Designing a minibinder against a bacterial GGDEF domain protein

The target was a bacterial GGDEF domain-containing protein, a member of a family best known for making the signalling molecule cyclic di-GMP. The binder was a helical miniprotein of 77 residues.

Target sequence: MLRETVSKIFGLQREIKDLRTKVEELSWDEPFGMWTRGAFLQFCRVMPRGIKTVAFIDFDDIHSLNERYGYSEVNRRVRSTFSIPFRRSDLIARWFSGDEIVILLDCDREGAELKIAQLHESARRHRLTFTYEIGEWDVGRQSILKVMENLSVKTSRKKTSSRNR

Starting binder: MDKEKLKEFARKLIKAPKEERLKLFLDFAKENGVSVLDNLFAMAMAQAFREISPTGKEANKNIKILFKLLEEARKRQ

A model of the two together, with the target as the first chain:
Amino acid sequence: MLRETVSKIFGLQREIKDLRTKVEELSWDEPFGMWTRGAFLQFCRVMPRGIKTVAFIDFDDIHSLNERYGYSEVNRRVRSTFSIPFRRSDLIARWFSGDEIVILLDCDREGAELKIAQLHESARRHRLTFTYEIGEWDVGRQSILKVMENLSVKTSRKKTSSRNR
Amino acid sequence: MDKEKLKEFARKLIKAPKEERLKLFLDFAKENGVSVLDNLFAMAMAQAFREISPTGKEANKNIKILFKLLEEARKRQ
Repeated sequence: MLRETVSKIFGLQREIKDLRTKVEELSWDEPFGMWTRGAFLQFCRVMPRGIKTVAFIDFDDIHSLNERYGYSEVNRRVRSTFSIPFRRSDLIARWFSGDEIVILLDCDREGAELKIAQLHESARRHRLTFTYEIGEWDVGRQSILKVMENLSVKTSRKKTSSRNR
Repeated sequence: MDKEKLKEFARKLIKAPKEERLKLFLDFAKENGVSVLDNLFAMAMAQAFREISPTGKEANKNIKILFKLLEEARKRQ
């Protein structure tokens, strides 16, 4: 009985992992007009060695905005925010939720801050604000997942700190 | 590389028999002096597939073809 229960739990864990893998095979997020997390990770796997700049963006108050205006309108605002110019080498993708976006930029930190400033102005024109973090990814020496985890934690701490102030 | 050339090739890949796609893909890369392991080439091809696709659903289907070709090409390198 216990042995069969443990085996069933491991079987369910494998099934969940398999379903997540299938979802991550989807490549384009049409409502947001950007790459999915799965596509982003596939591009990262073929990325040549070197230092890349990564920006993590977390749009503010998305739950409240969805309640007030509906998912379709809020998704359109997010999509429109990213209509500013980007280089062909830039990657813009969904992360885990509809309010989390990752951008891989072919520039240094100073250039990334300038692009983020443009993005903030675009977001304001579409009545959105966001919290962000910028970091570096040493391709071939660091896991992109660990880089993203660190940026996500830093962004979350910024949101919590701002709310308590 | 010319954006219209990539789109034309992407259309050719979609129309080609499944079993011929890898050869076409490797030949195209060789003829144009690009590595199938080059991320900028992979991104440009994915963008080409997206732009020729009439819907997001079709784009997802077509880009999946590309990612499978990239994985197969990597095994041969």

The site combined an aromatic and nonpolar patch, including the target's Trp28, Trp35, Phe43, Val46, Met47 and Leu91, with polar neighbours such as Glu25, Ser27, Arg88 and Ser89. The binder faced it with its third and fourth helices. All structures and binding changes described here came from computer modelling, and none was measured. Each round altered the best design so far, called the reference, and was compared with it.

Round 1. The binder swaps Leu40→Phe and Ile63→Arg were together predicted to be damaging. Leu40 had rested against the target's Arg88 and Ser89, and Ile63 against its Ser27. The variant could not be placed reliably, so its new contacts were unknown. Both side chains grew and one gained a charge, which may have crowded the interface, but neither could be blamed separately. The starting design remained the reference.

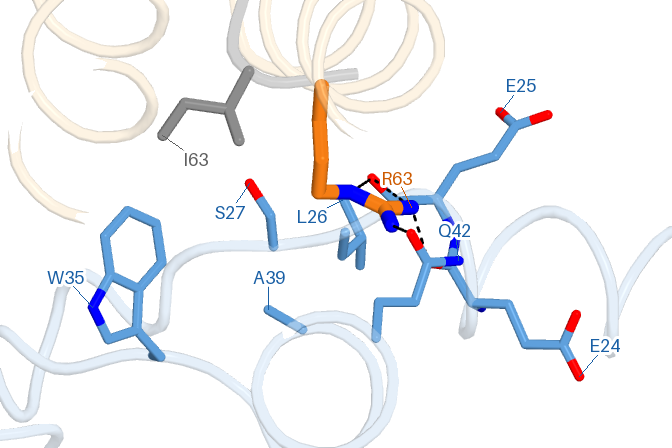
The binder's Ile63→Arg swap near target Glu25, Leu26 and Ser27, with the old side chain in gray, the new one in orange and target residues in blue. Throughout, dashed lines are the polar contacts of just the one model drawn; a bond that most other predictions lack is treated as absent in the text.

Round 2. Gln47→Phe, in the binder's third helix, gave a predicted loss. The glutamine had only grazed the target's Trp35. A phenyl ring can stack against tryptophan, but it needs room and a suitable angle, and perhaps had neither here. No dependable model of the complex emerged to test that idea, and the swap was dropped.

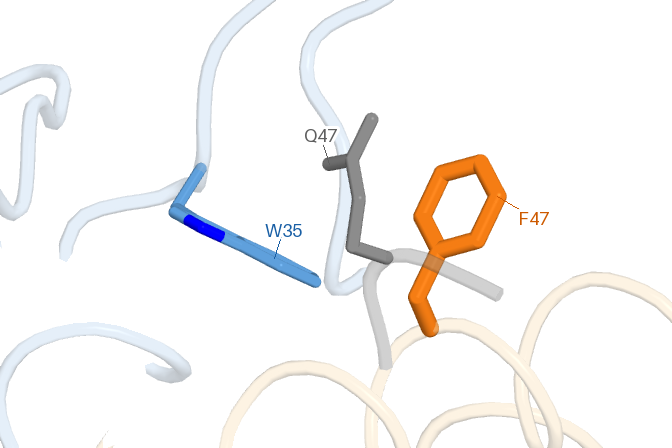
The binder's Gln47→Phe swap beside target Trp35.

Round 3. With Phe67→Tyr in its fourth helix, the design was expected to be a weaker binder. Phe67 had lain against the target's Gln42 and Phe43. Tyrosine adds only a hydroxyl, but that group takes space and is costly to bury without a hydrogen-bond partner. This was only a possible explanation, since the variant's position was uncertain. Phenylalanine stayed.

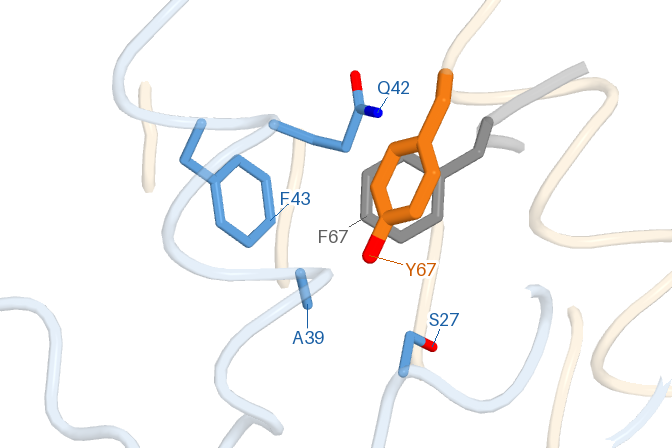
The binder's Phe67→Tyr swap with target Ser27, Ala39, Gln42 and Phe43.

Round 4. Pairing Asn39→Leu with Arg50→Thr in the binder brought a predicted loss. Asn39 had touched the target's Met47, and Arg50 had lain against its Trp28. Arginine's long chain and flat, charged tip suit a tryptophan face, which a short threonine might not reach. Without a trustworthy pose or separate swaps, however, the cause remained open. Neither swap was kept.

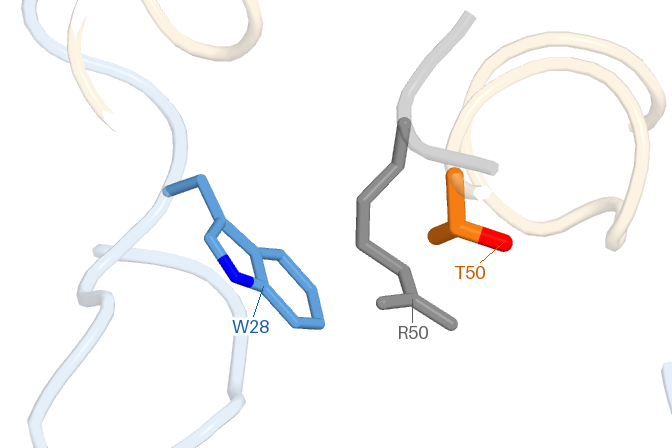
The binder's Arg50→Thr swap near target Trp28, with the variant laid onto the earlier design's pose.

Round 5. Leu40→Val and Met43→Glu, both in the binder's third helix, produced a large predicted gain. Val40 kept the leucine's contacts with the target's Arg88 and Ser89 using a smaller side chain. Met43 had packed against the target's Phe43 and Leu91, whereas Glu43 packed against its Phe43 and Trp35 and formed a hydrogen bond to Trp35. Tryptophan's ring NH is a donor that a carboxylate can pair with, so the glutamate plausibly added a directional anchor while its carbon stem still packed. The credit nevertheless belonged to the pair, and this design became the reference.

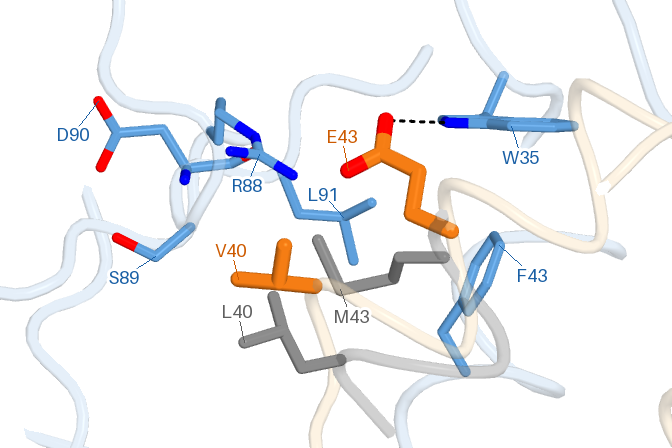
The binder's Met43→Glu and Leu40→Val swaps with target Trp35, Phe43, Arg88, Ser89 and Leu91.

Round 6. The binder swap Phe67→Ile was predicted to be severely damaging. It removed the ring that lay against the target's Gln42 and Phe43, and the variant had no reliable placement. Isoleucine is also hydrophobic, but is shorter and branches near the backbone. Taken with the tyrosine result, this suggested a need for a flat, wholly nonpolar ring. The reference was unchanged.

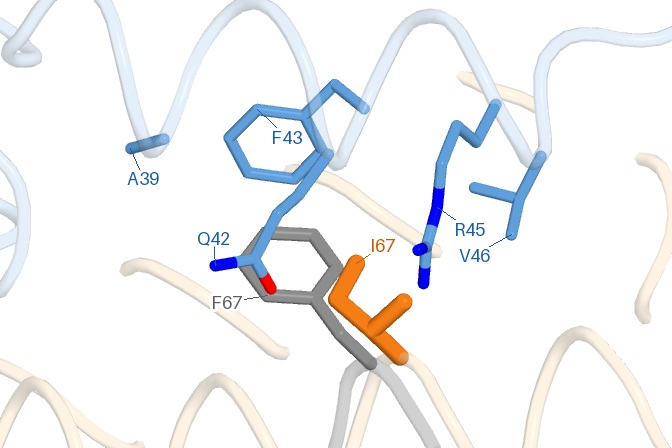
The binder's Phe67→Ile swap with target Ala39, Gln42, Phe43 and Val46.

Round 7. A design carrying Gln47→Val and Lys57→Glu was expected to be a weaker binder. In the current reference, Gln47 packed against both Trp28 and Trp35 of the target, while the shorter valine reached only Trp35. In the binder's fourth helix, Lys57 had made no lasting target contact, and Glu57 formed a salt bridge with the target's Lys22. That new charge pair was apparently not enough to offset the valine, and both swaps were set aside.

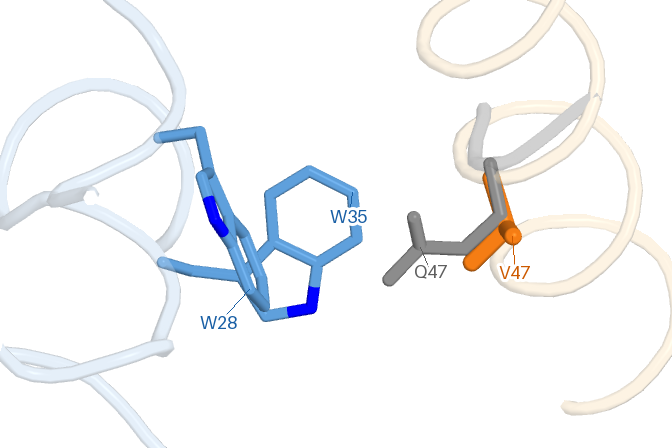
The binder's Gln47→Val swap with target Trp28 and Trp35.

Round 8. A large predicted loss followed the binder swap Gln47→Leu. Like valine, leucine kept contact with the target's Trp35 but lost Trp28. Leucine is close to glutamine in size, so the flat, polar amide may simply have fitted beside these rings better than a forked hydrocarbon tip. Glutamine was retained.

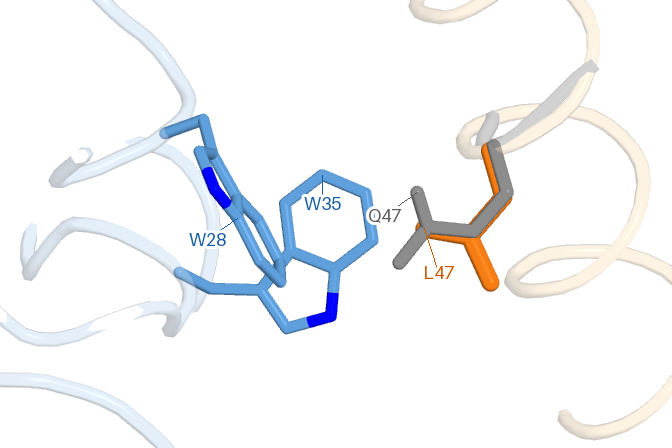
The binder's Gln47→Leu swap with target Trp28 and Trp35.

Round 9. Arg50→Tyr, in the binder's third helix, was predicted to be strongly damaging. The arginine had rested on the target's Trp28, and the tyrosine variant could not be positioned with confidence. Tyrosine lacks arginine's flexibility and the positive charge that can attract an aromatic face. Either might have mattered, as with the earlier threonine. Arg50 stayed.

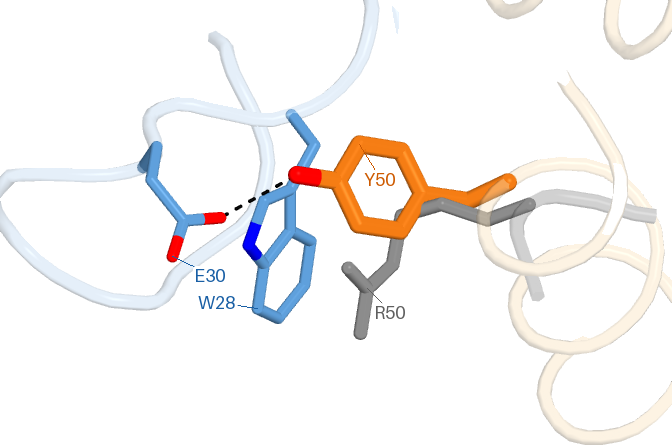
The binder's Arg50→Tyr swap with target Trp28 and Glu30.

Round 10. Gln47→Val, this time alone, was expected to give a much weaker binder. The valine again touched the target's Trp35 and missed Trp28. The predicted loss was larger than in round 7, suggesting that Glu57 and its salt bridge had cushioned the damage there, although Lys57→Glu was never tried by itself. The reference stood.

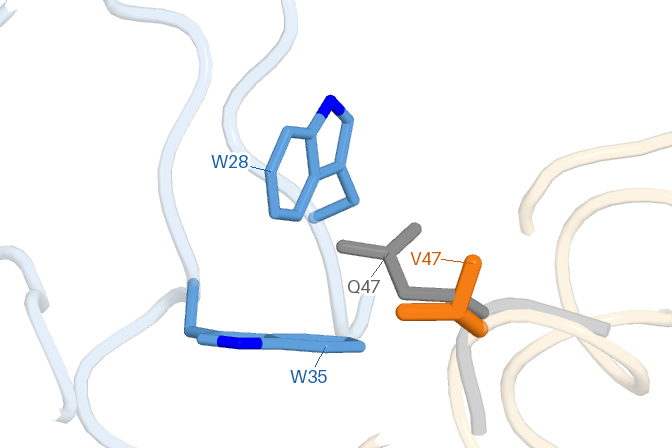
The binder's Gln47→Val swap, made alone, beside target Trp28 and Trp35.

Round 11. The binder swaps Glu43→Tyr and Ala46→Tyr led to a large predicted loss. Both original residues had packed against the target's Trp35 and Phe43, and Glu43 had supplied the hydrogen bond to Trp35. Two large rings, about a helical turn apart, may have overfilled this space, and the carboxylate was gone as well. The model gave no convincing arrangement, and the two effects could not be separated. The pair was discarded.

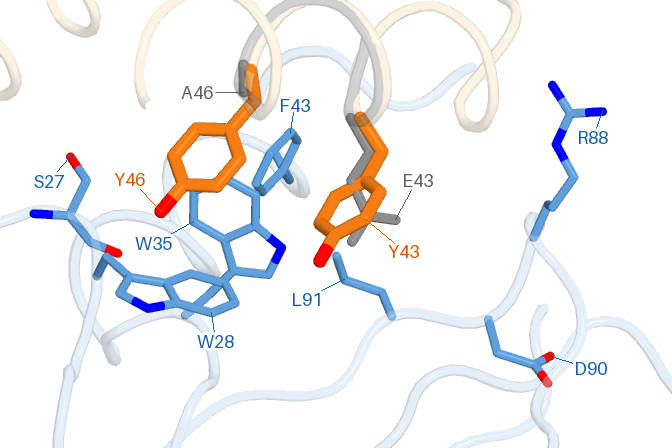
The binder's Glu43→Tyr and Ala46→Tyr swaps near target Trp28, Trp35, Phe43 and Leu91, with the variant laid onto the earlier design's pose.

Round 12. Phe67→Thr with Glu71→Asp, both in the binder's fourth helix, was predicted to be heavily damaging. Phe67 had covered the target's Gln42 and Phe43, and Glu71 had formed a salt bridge with its Arg45. Threonine gives up the ring, while aspartate keeps the charge with less reach. The variant's contacts were unresolved, and since other replacements of Phe67 had fared poorly alone, the aspartate could not be judged. Neither was carried forward.

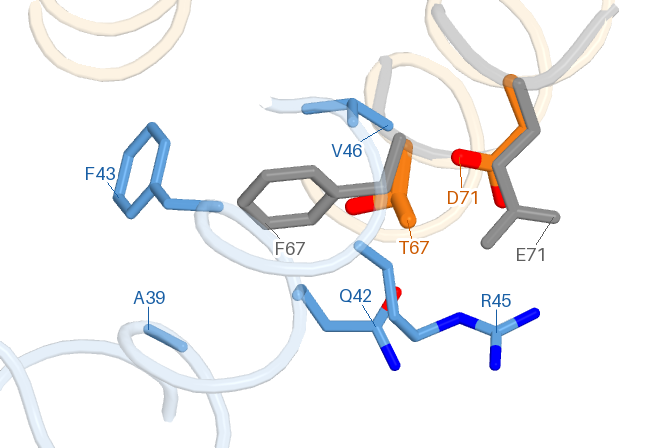
The binder's Phe67→Thr and Glu71→Asp swaps near target Gln42, Phe43 and Arg45, with the variant laid onto the earlier design's pose.

Round 13. Leu37→Pro, in the loop before the binder's third helix, was predicted to be highly advantageous. Its own contacts did not explain this: leucine had brushed the target's Val46 and Pro48, and proline only brushed Val46. The changes appeared in its neighbours. The binder's Asp38 now packed against the target's Pro48, and Asn39 gained both packing against the target's Phe43 and a backbone-to-backbone hydrogen bond with Val46. The binder's Val40, meanwhile, lost touch with Arg88. Proline restricts the backbone and probably held the loop in a shape that presented these neighbours better. This became the reference.

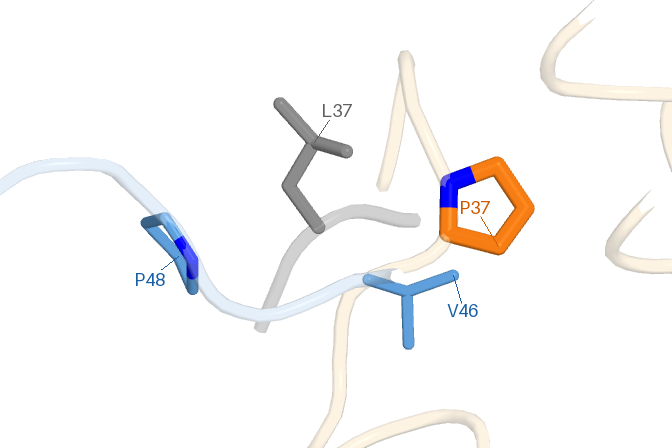
The binder's Leu37→Pro swap with target Val46 and Pro48.

Round 14. Asn39→Tyr, near the start of the binder's third helix, yielded a predicted gain. Tyrosine kept the asparagine's packing against the target's Phe43, Val46 and Met47, along with the backbone hydrogen bond to Val46. It also reached the target's Pro48, Ser89, Leu91 and Leu104, and formed hydrogen bonds to Lys52 and the backbone of Ser89. The ring seemed to fill a largely nonpolar pocket in which its hydroxyl could find polar partners. The variant took over as the reference.

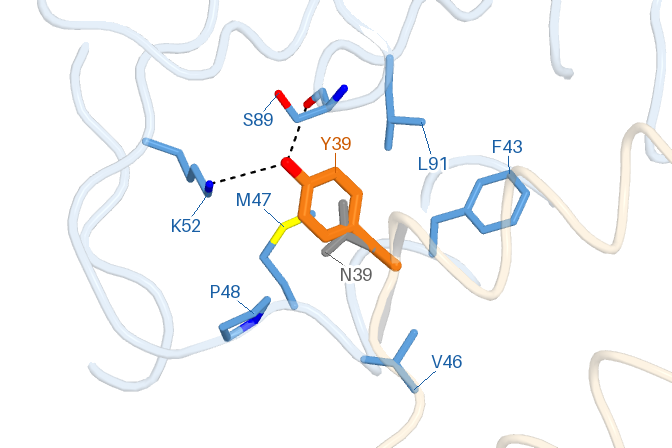
The binder's Asn39→Tyr swap with target Phe43, Val46, Met47, Pro48, Lys52, Ser89 and Leu91.

Round 15. With Ala42→Ile and Lys64→His, the design was expected to be a far weaker binder. Ile42 touched the target's Phe43, as the alanine had. Lys64 had packed against the target's Glu25 and formed a salt bridge with it, but the shorter, mostly uncharged histidine made no stable contact. Elsewhere, the binder's Tyr39 lost the target's Leu104, and Arg50 lost Trp35. The broken salt bridge was a likely contributor, though the bulkier isoleucine may also have nudged the helix. Both swaps were dropped.

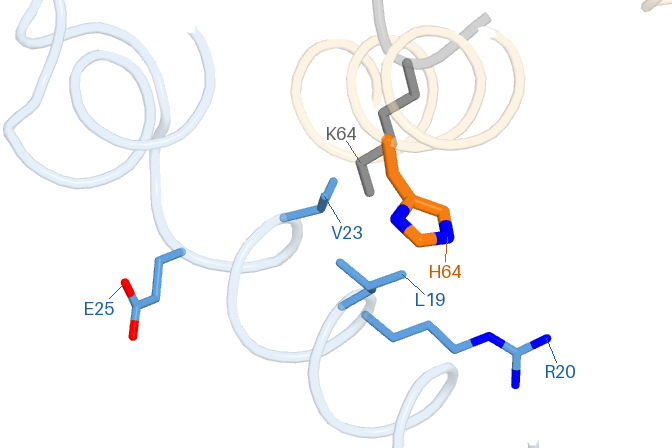
The binder's Lys64→His swap near target Val23 and Glu25.

Round 16. The binder swap Ala46→Glu resulted in a large predicted loss. Alanine's methyl group had sat against the target's Trp35 and Phe43, and the variant had no credible pose. Glutamate would add both bulk and a charge close to the binder's own Glu43. Limited room was a reasonable inference, consistent with the earlier variant carrying tyrosine here. Alanine was kept.

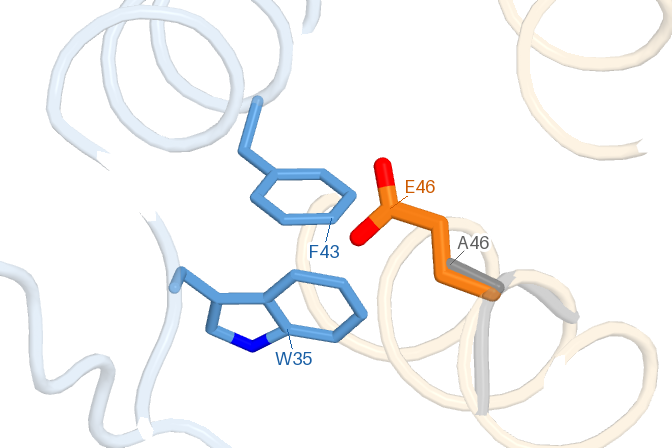
The binder's Ala46→Glu swap near target Trp35 and Phe43, with the variant laid onto the earlier design's pose.

The best design overall came from round 14 and carried Leu37→Pro, Asn39→Tyr, Leu40→Val and Met43→Glu. Its interface was modelled with confidence, and it was predicted to be a much stronger binder than the starting design.

Final binder: MDKEKLKEFARKLIKAPKEERLKLFLDFAKENGVSVPDYVFAEAMAQAFREISPTGKEANKNIKILFKLLEEARKRQ

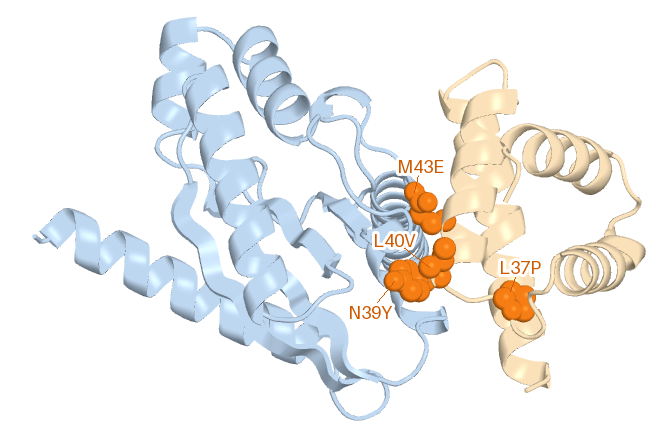
The whole final complex, with the target in pale blue, the binder in pale orange and the side chains that differ from the start as orange spheres.

The predictions favored a binder built around the target's Phe43 and Trp35, with a different chemistry at each position. They favored proline at binder position 37, apparently to shape the loop, and tyrosine at 39 to fill the pocket beside the target's Met47 and Leu91 while hydrogen bonding to Lys52 and Ser89. A compact valine at 40 and a glutamate at 43, hydrogen bonded to the target's Trp35, were favored as a pair. So were, individually, the binder's original small alanine at 46, polar glutamine at 47 and long, charged arginine at 50, all facing the target's tryptophans.

On the fourth helix, the predictions favored phenylalanine at 67 against the target's Gln42 and Phe43. The binder's Lys64 and Glu71 supplied salt bridges to the target's Glu25 and Arg45, though each was changed only alongside another swap. The binder's Asn60, hydrogen bonded to the target's Ser27, was never varied, nor was Arg74, which sat near the like-charged Arg45 of the target.

The predictions argued against a bulky or charged residue at binder position 46, hydrophobic replacements at 47, an aromatic ring in place of Arg50, and either a hydroxylated ring or an aliphatic side chain at 67. Added bulk was favored only where the target appeared to offer both room and matching partners.